Shaping a nanobody against a DjlA N-terminal domain protein

The surface this nanobody covers is mostly helical, with a cluster of glutamates, a hydrophobic patch, a loop bearing aspartates and a helix lined with tyrosines. It belongs to a co-chaperone DjlA N-terminal domain-containing protein from Eubacteriales. All structures and binding effects here are computed predictions, not laboratory measurements.

Target sequence: MFLNQLESGNKELFLKVCVLASLSNGVLAEQEKEMIQAYCREMDIAEHMPDCDNSIEEIVEKLAKSTTNTEKNIILLEILGMLKVDGSYDNYEKKFMENLAKGLQVKEGMLNKINILLDKYTAVYKEMYDTICE

Starting nanobody: QVQLVEYGGGSVQAGGYLRLSCVASGSTFGIYYMGWYRQAPGKERELVASISASGVPYYADSVKGRFTISRDNAKNTVYLQMNSLKPEDTAVYYCAAYPGDRPYIAYWGQGTQVTVSS

Predicted complex (target, then binder):
């Protein structure tokens, strides 16, 4: 949705978080790999899989220093959405997102607000899809 | 409204076979991805297999070589052929359909029970 607003240096760091967030559920599924390639296209960068030699803590520290508040919120939005791929948002995924939000130093309550807004957006998207498929 | 209904669950002995189907209601199928997930009691829901709109399949390592996913767009149906079933395959199997490239936008079926006895 808003990934084209990320500064160039933050795009690769964002993709690294995507991979590490996907691995929090175990094996990176082919669907998630293809979604990462769709993110590359949205960000107008060459399709690739990022090299994840760094820890999540190191990547988040770099992002915290290099991103604006708006970019931090974009990252939370997209990573939270990615973790919902299996139709659930379990305690492990909640802990991952809480640690991410803390490391990025985002405002208290922002993660919860974004989660509510994602549910609303999903409902509207489905309504549009159902309508055009009539 | 798009609705998914799973069929073909049941009880079989280890080494047996089952074929699941997932029927989507609607006039068009133009779904970006479809997948089969499973959830055993006390465990997290996990991806079993998925298939793209162009027919490219994916399989979890635990089912590679034993399970085959396919889709029949004329029937708005996706299939999961499950061969050489093991007791570890016992779970509720859910069909999922993703109309877009964002993973949080999905339709889910109600699930079908698969039980594999030793």
């Amino acid at each position: 949705m808003f990934l084209n607003q990320l500064e160039s240096g933050n795009k690769e760091l964002f993709l690294k978080v995507c991979v590490l967030a996907s691995l929090s559920n175990g094996v990176l599924a082919e669907q998630e790999k293809e979604m990462i390639q769709a993110y590359c296209r949205e960000m107008d960068i060459a399709e690739h899989m990022p090299d994840c030699d760094n820890s999540i803590e190191e990547i988040v520290e770099k992002l915290a220093k290099s991103t604006t508040n708006t970019e931090k919120n974009i990252i939370l939005l997209e990573i939270l959405g990615m973790l919902k791929v299996d139709g659930s948002y379990d305690n492990y995924e909640k802990k991952f997102m809480e640690n991410l939000a803390k490391g990025l130093q985002v405002k208290e309550g922002m993660l919860n607000k974004i989660n509510i807004l994602l549910d609303k957006y999903t409902a509207v998207y489905k309504e549009m899809y159902d309508t055009i498929c009539e | 409204q798009v609705q998914l209904v799973e069929y073909g669950g049941g009880s079989v002995q280890a080494g047996g076979y089952l074929r699941l189907s997932c029927v989507a209601s609607g006039s068009t199928f133009g779904i970006y991805y479809m997948g089969w997930y499973r959830q055993a009691p006390g465990k997290e829901r996990e991806l079993v297999a998925s298939i793209s709109a162009s027919g490219v399949p994916y399989y979890a390592d635990s089912v590679k070589g034993r399970f085959t996913i396919s889709r029949d767009n004329a029937k708005n149906t996706v299939y999961l052929q499950m061969n050489s079933l093991k007791p570890e395959d016992t779970a509720v199997y859910y069909c999922a359909a993703y109309p877009g490239d964002r993973p949080y936008i999905a339709y889910w079926g109600q699930g079908t029970q698969v039980t594999v006895s030793s």

Residues are numbered sequentially, not by an antibody scheme. Each mutant is compared with the parent sequence, the best design up to that point.

1. What does leucine in place of Thr28 do in CDR1? It is predicted to strengthen binding. Threonine has no steady partner, whereas the greasier leucine reaches the ring of target Tyr129. Binder Phe29 also settles against target Tyr129 and Ile132, and binder Tyr37 gains a hydrogen bond to target Gln31. The mutation is kept.

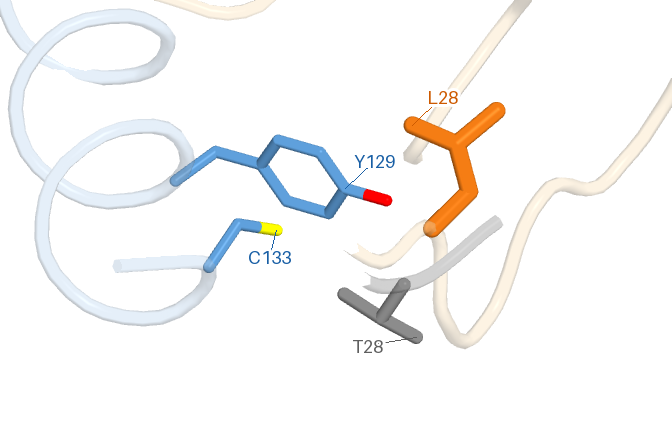
Leucine in place of Thr28 near target Tyr129 and Cys133, with the old side chain gray, the new one orange and target residues blue. Here and below, any dashes link polar atoms that lie close in one sampled model; the description keeps to bonds found in a majority of the models.

2. How does serine in place of Tyr58 fare in CDR2? Predicted binding weakens sharply. The tyrosine rests against target Glu30, and the mutant has no reliable docked position, so its new contacts are unknown. The parent sequence stays.

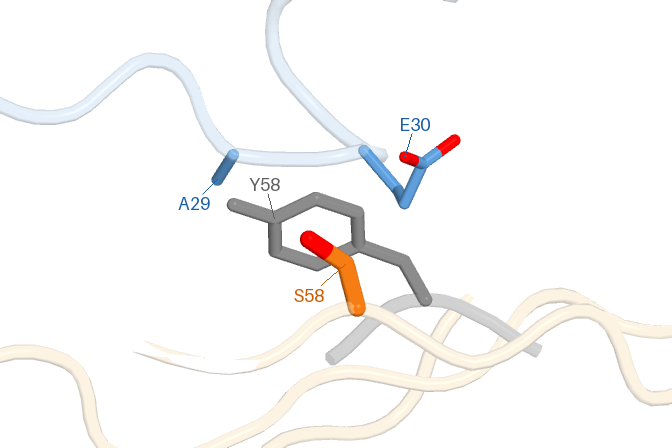
Serine in place of Tyr58, with target Ala29 and Glu30.

3. What about serine in place of both Ala53 and Tyr58, with lysine in place of Arg102? Together they are predicted to strengthen binding, and all are kept. In CDR3, lysine preserves arginine's salt bridges to target Glu42 and Glu78 but gives up target Tyr39. Binder Ser58 touches target Glu30, position 53 still has no steady partner, and binder Tyr104 loses target Lys84. These contacts explain neither the gain nor why Ser58 is now tolerated.

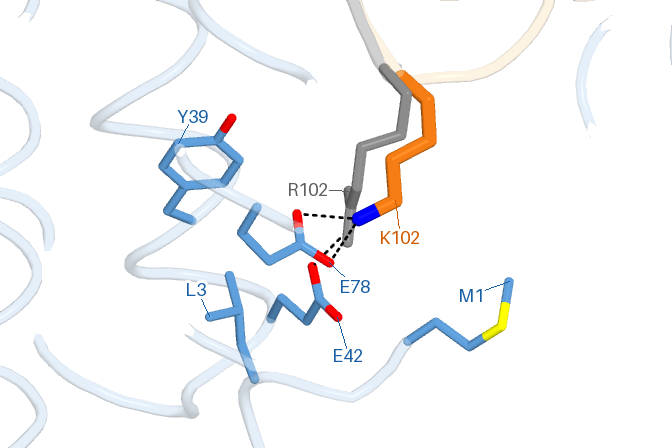
Lysine in place of Arg102, with target Tyr39, Glu42 and Glu78.

4. What follows from histidine in place of Tyr104 and tryptophan in place of Ile105? This CDR3 pair is predicted to weaken binding greatly, leaving no dependable pose. The original tyrosine lies against target Gly81, Leu118 and Tyr121, and the isoleucine against target Tyr121, Thr122 and Tyr125. Histidine may be too polar here, or tryptophan too bulky.

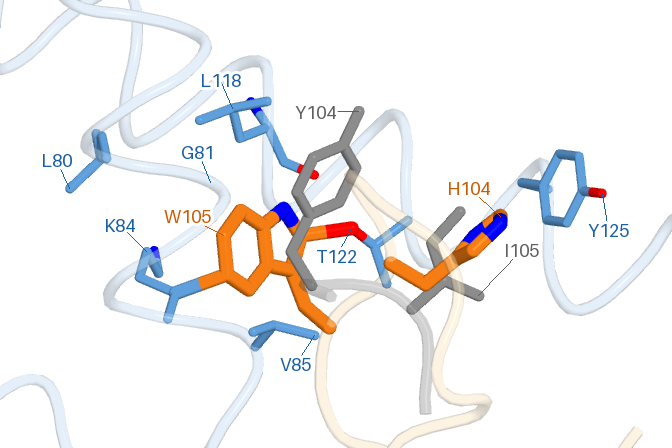
Histidine in place of Tyr104 and tryptophan in place of Ile105, with target Gly81, Leu118 and Tyr125.

5. How about isoleucine in place of Phe29, arginine in place of Tyr33 and histidine in place of Pro103? Much weaker binding is predicted. Isoleucine holds target Tyr129 and Ile132 but loses Cys133, and arginine only grazes target Gln31, where tyrosine packed. Proline sits against target Met35, Met82 and Val85, while histidine retains only Met35, perhaps because a polar ring suits this oily patch poorly.

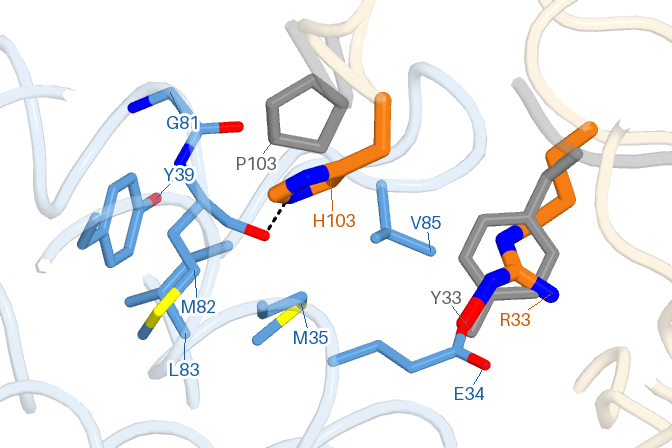
Histidine in place of Pro103 and arginine in place of Tyr33, with target Glu34, Met35, Met82 and Val85.

6. What happens with leucine in place of both Phe29 and Ile31, plus phenylalanine in place of Tyr107? Binding is predicted to weaken markedly. Binder Leu29 keeps the backbone hydrogen bond to target Tyr129 but loses the ring's packing, and position 31 remains marginal. Lacking a hydroxyl, binder Phe107 forfeits hydrogen bonds to target Asp130 and the Lys126 backbone. Either loss could matter.

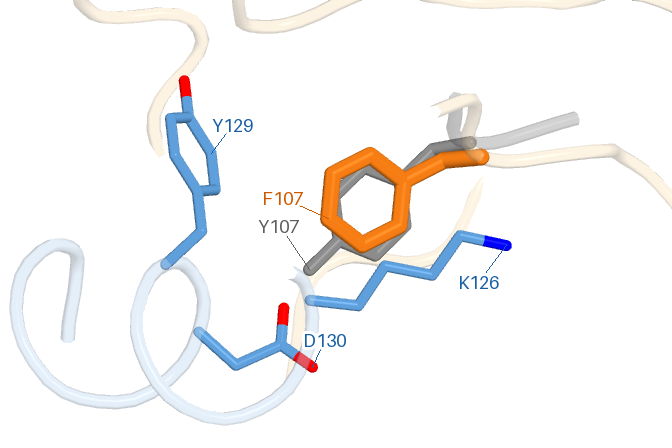
Phenylalanine in place of Tyr107, with target Lys126, Tyr129 and Asp130.

7. And aspartate in place of Tyr33, with phenylalanine in place of both Tyr104 and Tyr107? These are predicted to weaken binding severely, and no trustworthy complex emerges. Position 107 again loses its hydrogen-bonding hydroxyl, while aspartate replaces a ring resting on target Gln31 with a charge that nearby target glutamates may repel.

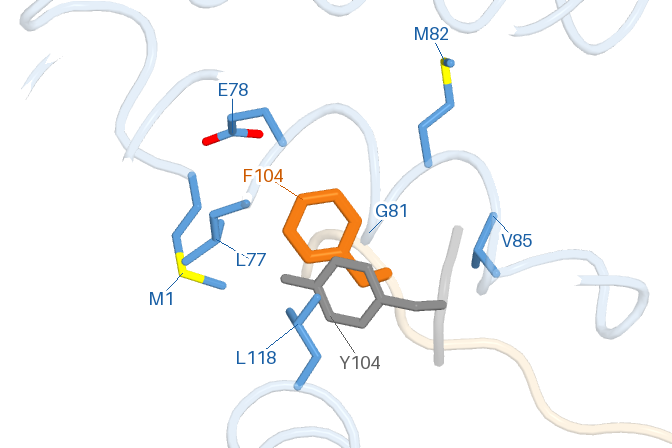
Phenylalanine in place of Tyr104, with target Gly81, Met82 and Leu118.

8. What comes of proline in place of Gly26, glutamate in place of Ser27 and threonine in place of Tyr98? Modelled binding weakens steeply, with docking left uncertain. In the parent sequence, Gly26 has no steady contact, Ser27 shares a backbone hydrogen bond with target Cys133, and Tyr98 touches target Gln31 and Val85, hydrogen bonding to the valine's backbone. Threonine is probably too short to do likewise.

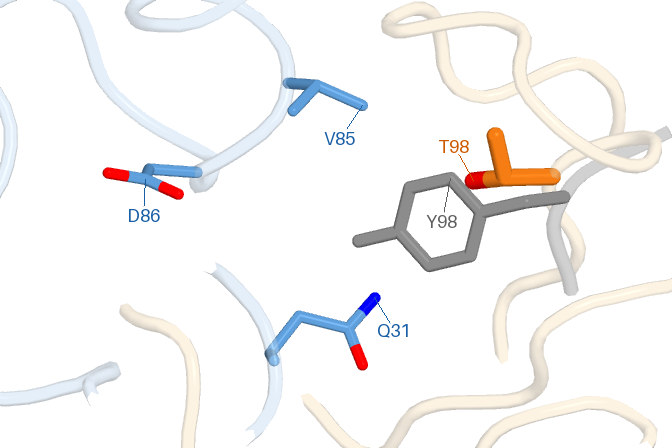
Threonine in place of Tyr98, with target Gln31, Val85 and Asp86.

9. How do phenylalanine in place of Leu28 and histidine in place of both Tyr98 and Gly100 perform? They are predicted to weaken binding greatly, with no clear bound arrangement. Binder Leu28 now only brushes target Tyr129, as binder Gly100 does target Tyr125. Added bulk at either site could be responsible, as could losing the tyrosine's hold on target Val85.

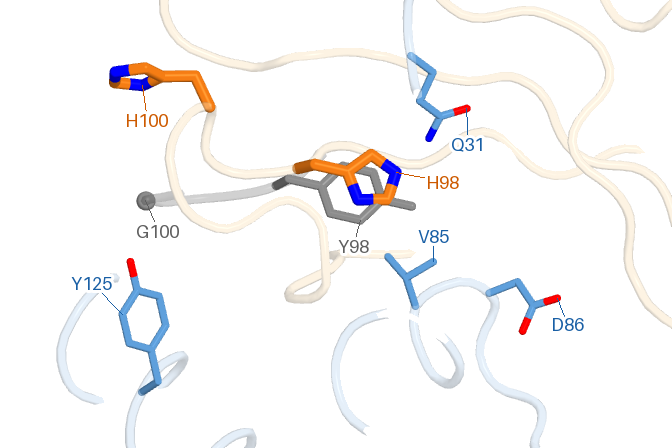
Histidine in place of Tyr98 and Gly100, with target Gln31, Val85 and Tyr125.

10. What of tyrosine in place of Ser58, histidine in place of Tyr98 and arginine in place of Lys102? This mutant is predicted to weaken binding. The restored tyrosine adds contact with target Ala29, and arginine regains target Tyr39 while keeping the salt bridges. Histidine, however, scarcely reaches target Val85 and loses the hydrogen bond, making it a plausible but unproven cause.

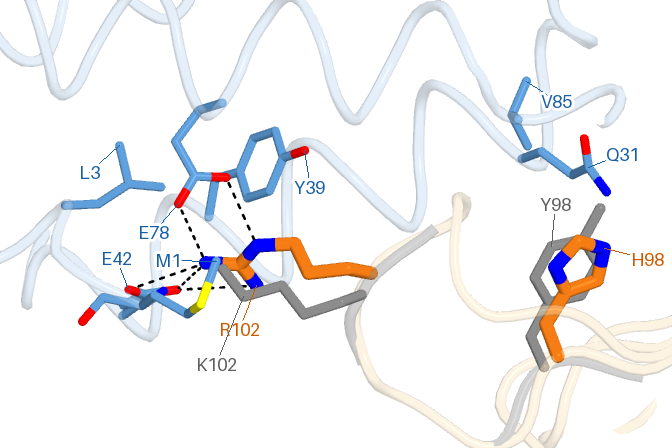
Arginine in place of Lys102 and histidine in place of Tyr98, with target Tyr39, Glu42, Glu78 and Val85.

11. Where do isoleucine in place of Ser58 and serine in place of Tyr107 lead? To far weaker predicted binding and an unresolved pose. Binder Ser58 touches target Glu30, while binder Tyr107 spans target Lys126, Tyr129 and Asp130. Serine offers a hydroxyl too, but probably lacks the reach to use it there.

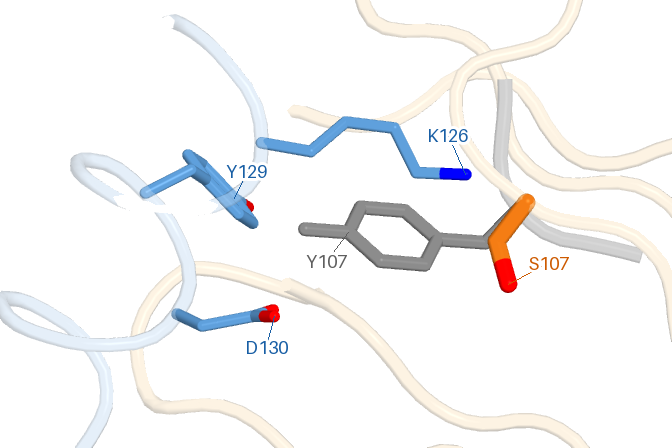
Serine in place of Tyr107, overlaid on the parent pose, with target Lys126, Tyr129 and Asp130.

12. What is the effect of isoleucine in place of Tyr98, leucine in place of Pro99 and valine in place of Ile105? The trio is predicted to weaken binding drastically and cannot be placed reliably. The proline lies against target Tyr125 and Tyr129 and may also brace CDR3. Valine offers the same helix less surface, and binder Ile98 has no hydroxyl for target Val85.

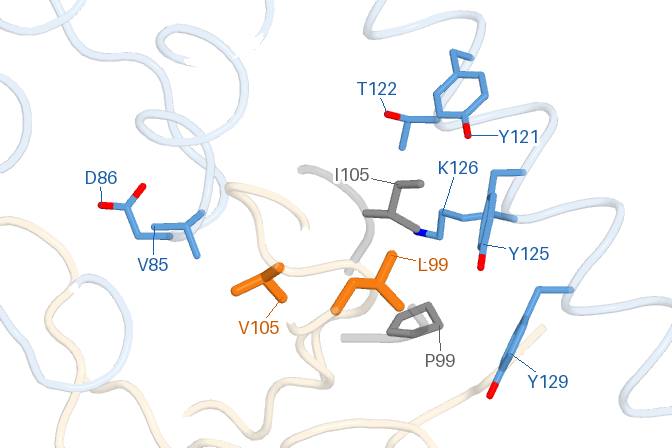
Valine in place of Ile105 and leucine in place of Pro99, overlaid on the parent pose, with target Tyr121, Tyr125 and Tyr129.

13. How does binding respond to tyrosine in place of Ile31, glycine in place of Tyr98 and tryptophan in place of Tyr104? It is predicted to weaken sharply, without a settled pose. Binder Ile31 only skims target Tyr129. Glycine removes the side chain that meets target Val85, and tryptophan may crowd the space beside target Gly81.

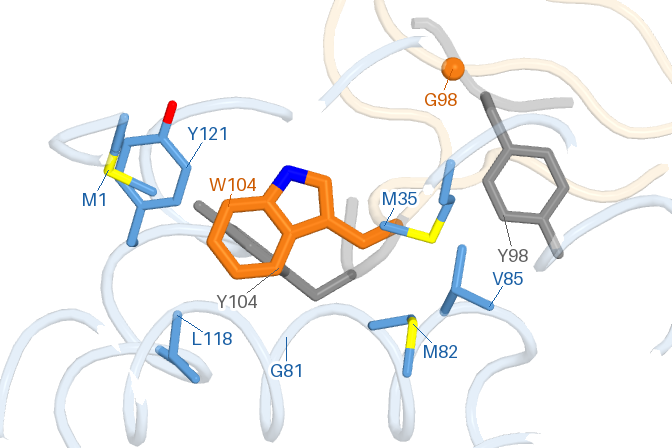
Tryptophan in place of Tyr104 and glycine in place of Tyr98, with target Gly81, Val85, Leu118 and Tyr121.

14. What does arginine in place of Phe29 do alone? It is predicted to weaken binding greatly, and no convincing complex forms. Phenylalanine covers target Tyr129, Ile132 and Cys133, a largely nonpolar patch that probably suits a flat ring better than a flexible, charged chain.

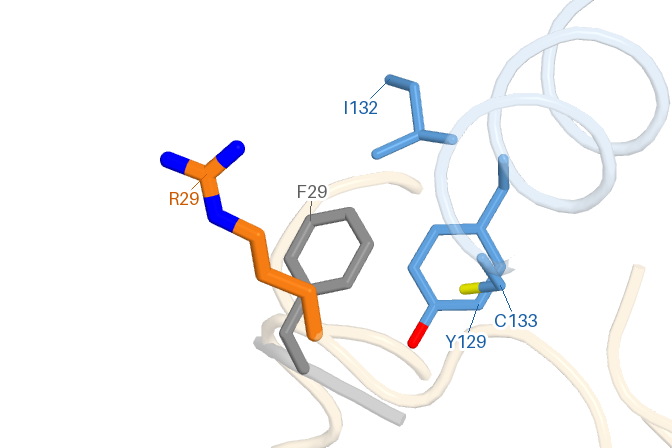
Arginine in place of Phe29, overlaid on the parent pose, with target Tyr129, Ile132 and Cys133.

15. What about arginine in place of Ser27 and asparagine in place of Tyr32? The pair is predicted to strengthen binding and joins the parent sequence. Arginine merely grazes target Cys133, where serine made a backbone hydrogen bond, and position 32 has no steady contact before or after. Binder Pro99 and Ile105 lose target Tyr125 and Tyr121, respectively. The contacts leave this gain unexplained.

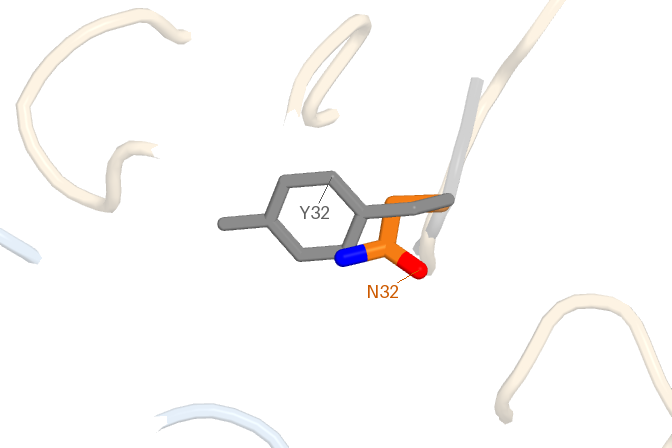
Asparagine in place of Tyr32, with no target residue near enough to draw.

16. How do tyrosine in place of Arg27 and alanine in place of Gly100 fare? Predicted binding weakens greatly. Position 27 stays marginal, and alanine loses glycine's faint contact with target Tyr125. Despite some new packing elsewhere, binder Tyr98 loses its hydrogen bond to target Val85, binder Pro99 leaves target Tyr129, and binder Lys102 releases target Glu42. CDR3 may need glycine's flexibility, though neither mutation is tested alone.

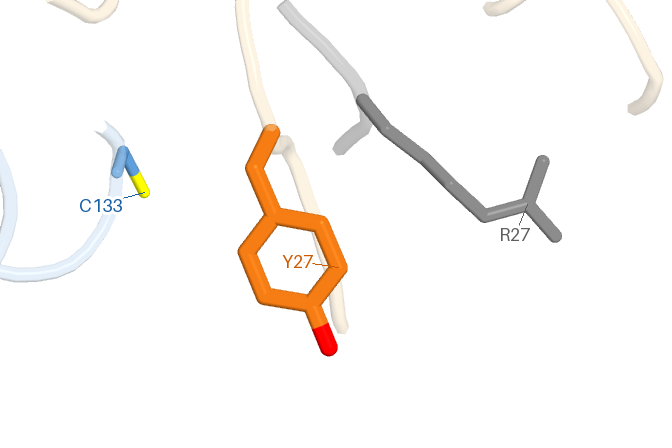
Tyrosine in place of Arg27 near target Cys133, with the parent overlaid on the new pose.

The best design is mutant 15, predicted to bind far more strongly than the start, with moderate confidence in its modelled interface. It carries Arg27, Leu28, Asn32, Ser53, Ser58 and Lys102.

Final nanobody: QVQLVEYGGGSVQAGGYLRLSCVASGRLFGINYMGWYRQAPGKERELVASISSSGVPSYADSVKGRFTISRDNAKNTVYLQMNSLKPEDTAVYYCAAYPGDKPYIAYWGQGTQVTVSS

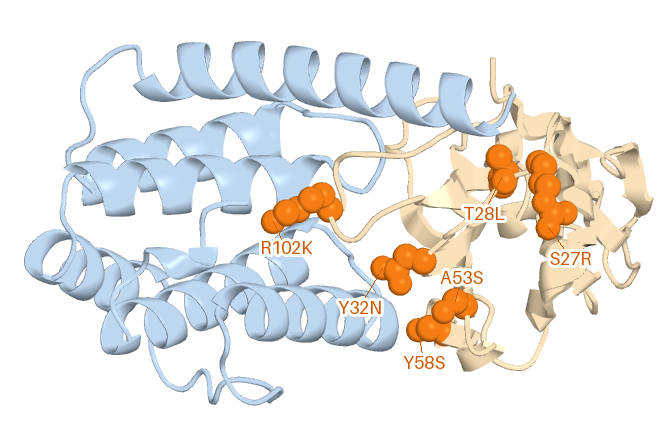
The whole final complex, with the target pale blue, the binder pale orange and side chains that differ from the start as orange spheres.

Against this target, the predictions favor an interface carried by CDR3. Binder Tyr98 and Tyr107 supply rings with hydroxyls, the former for the target's Val85 backbone and the latter for its Lys126 backbone and Asp130. A positive charge at binder position 102 meets target Glu42 and Glu78. Compact, nonpolar binder Pro103 fits the target's methionine patch, while binder Pro99, Tyr104 and Ile105 line its tyrosine-rich helix. In CDR1, the predictions favor phenylalanine at 29, against target Tyr129, Ile132 and Cys133, and leucine over threonine at 28.

They argue against arginine at binder position 29, and against replacing binder Tyr98, Gly100, Tyr104 or Tyr107, although those residues change only alongside others. Serine at 58 is disfavored alone yet accepted in combination, so each predicted preference is best read in the context of its own sequence.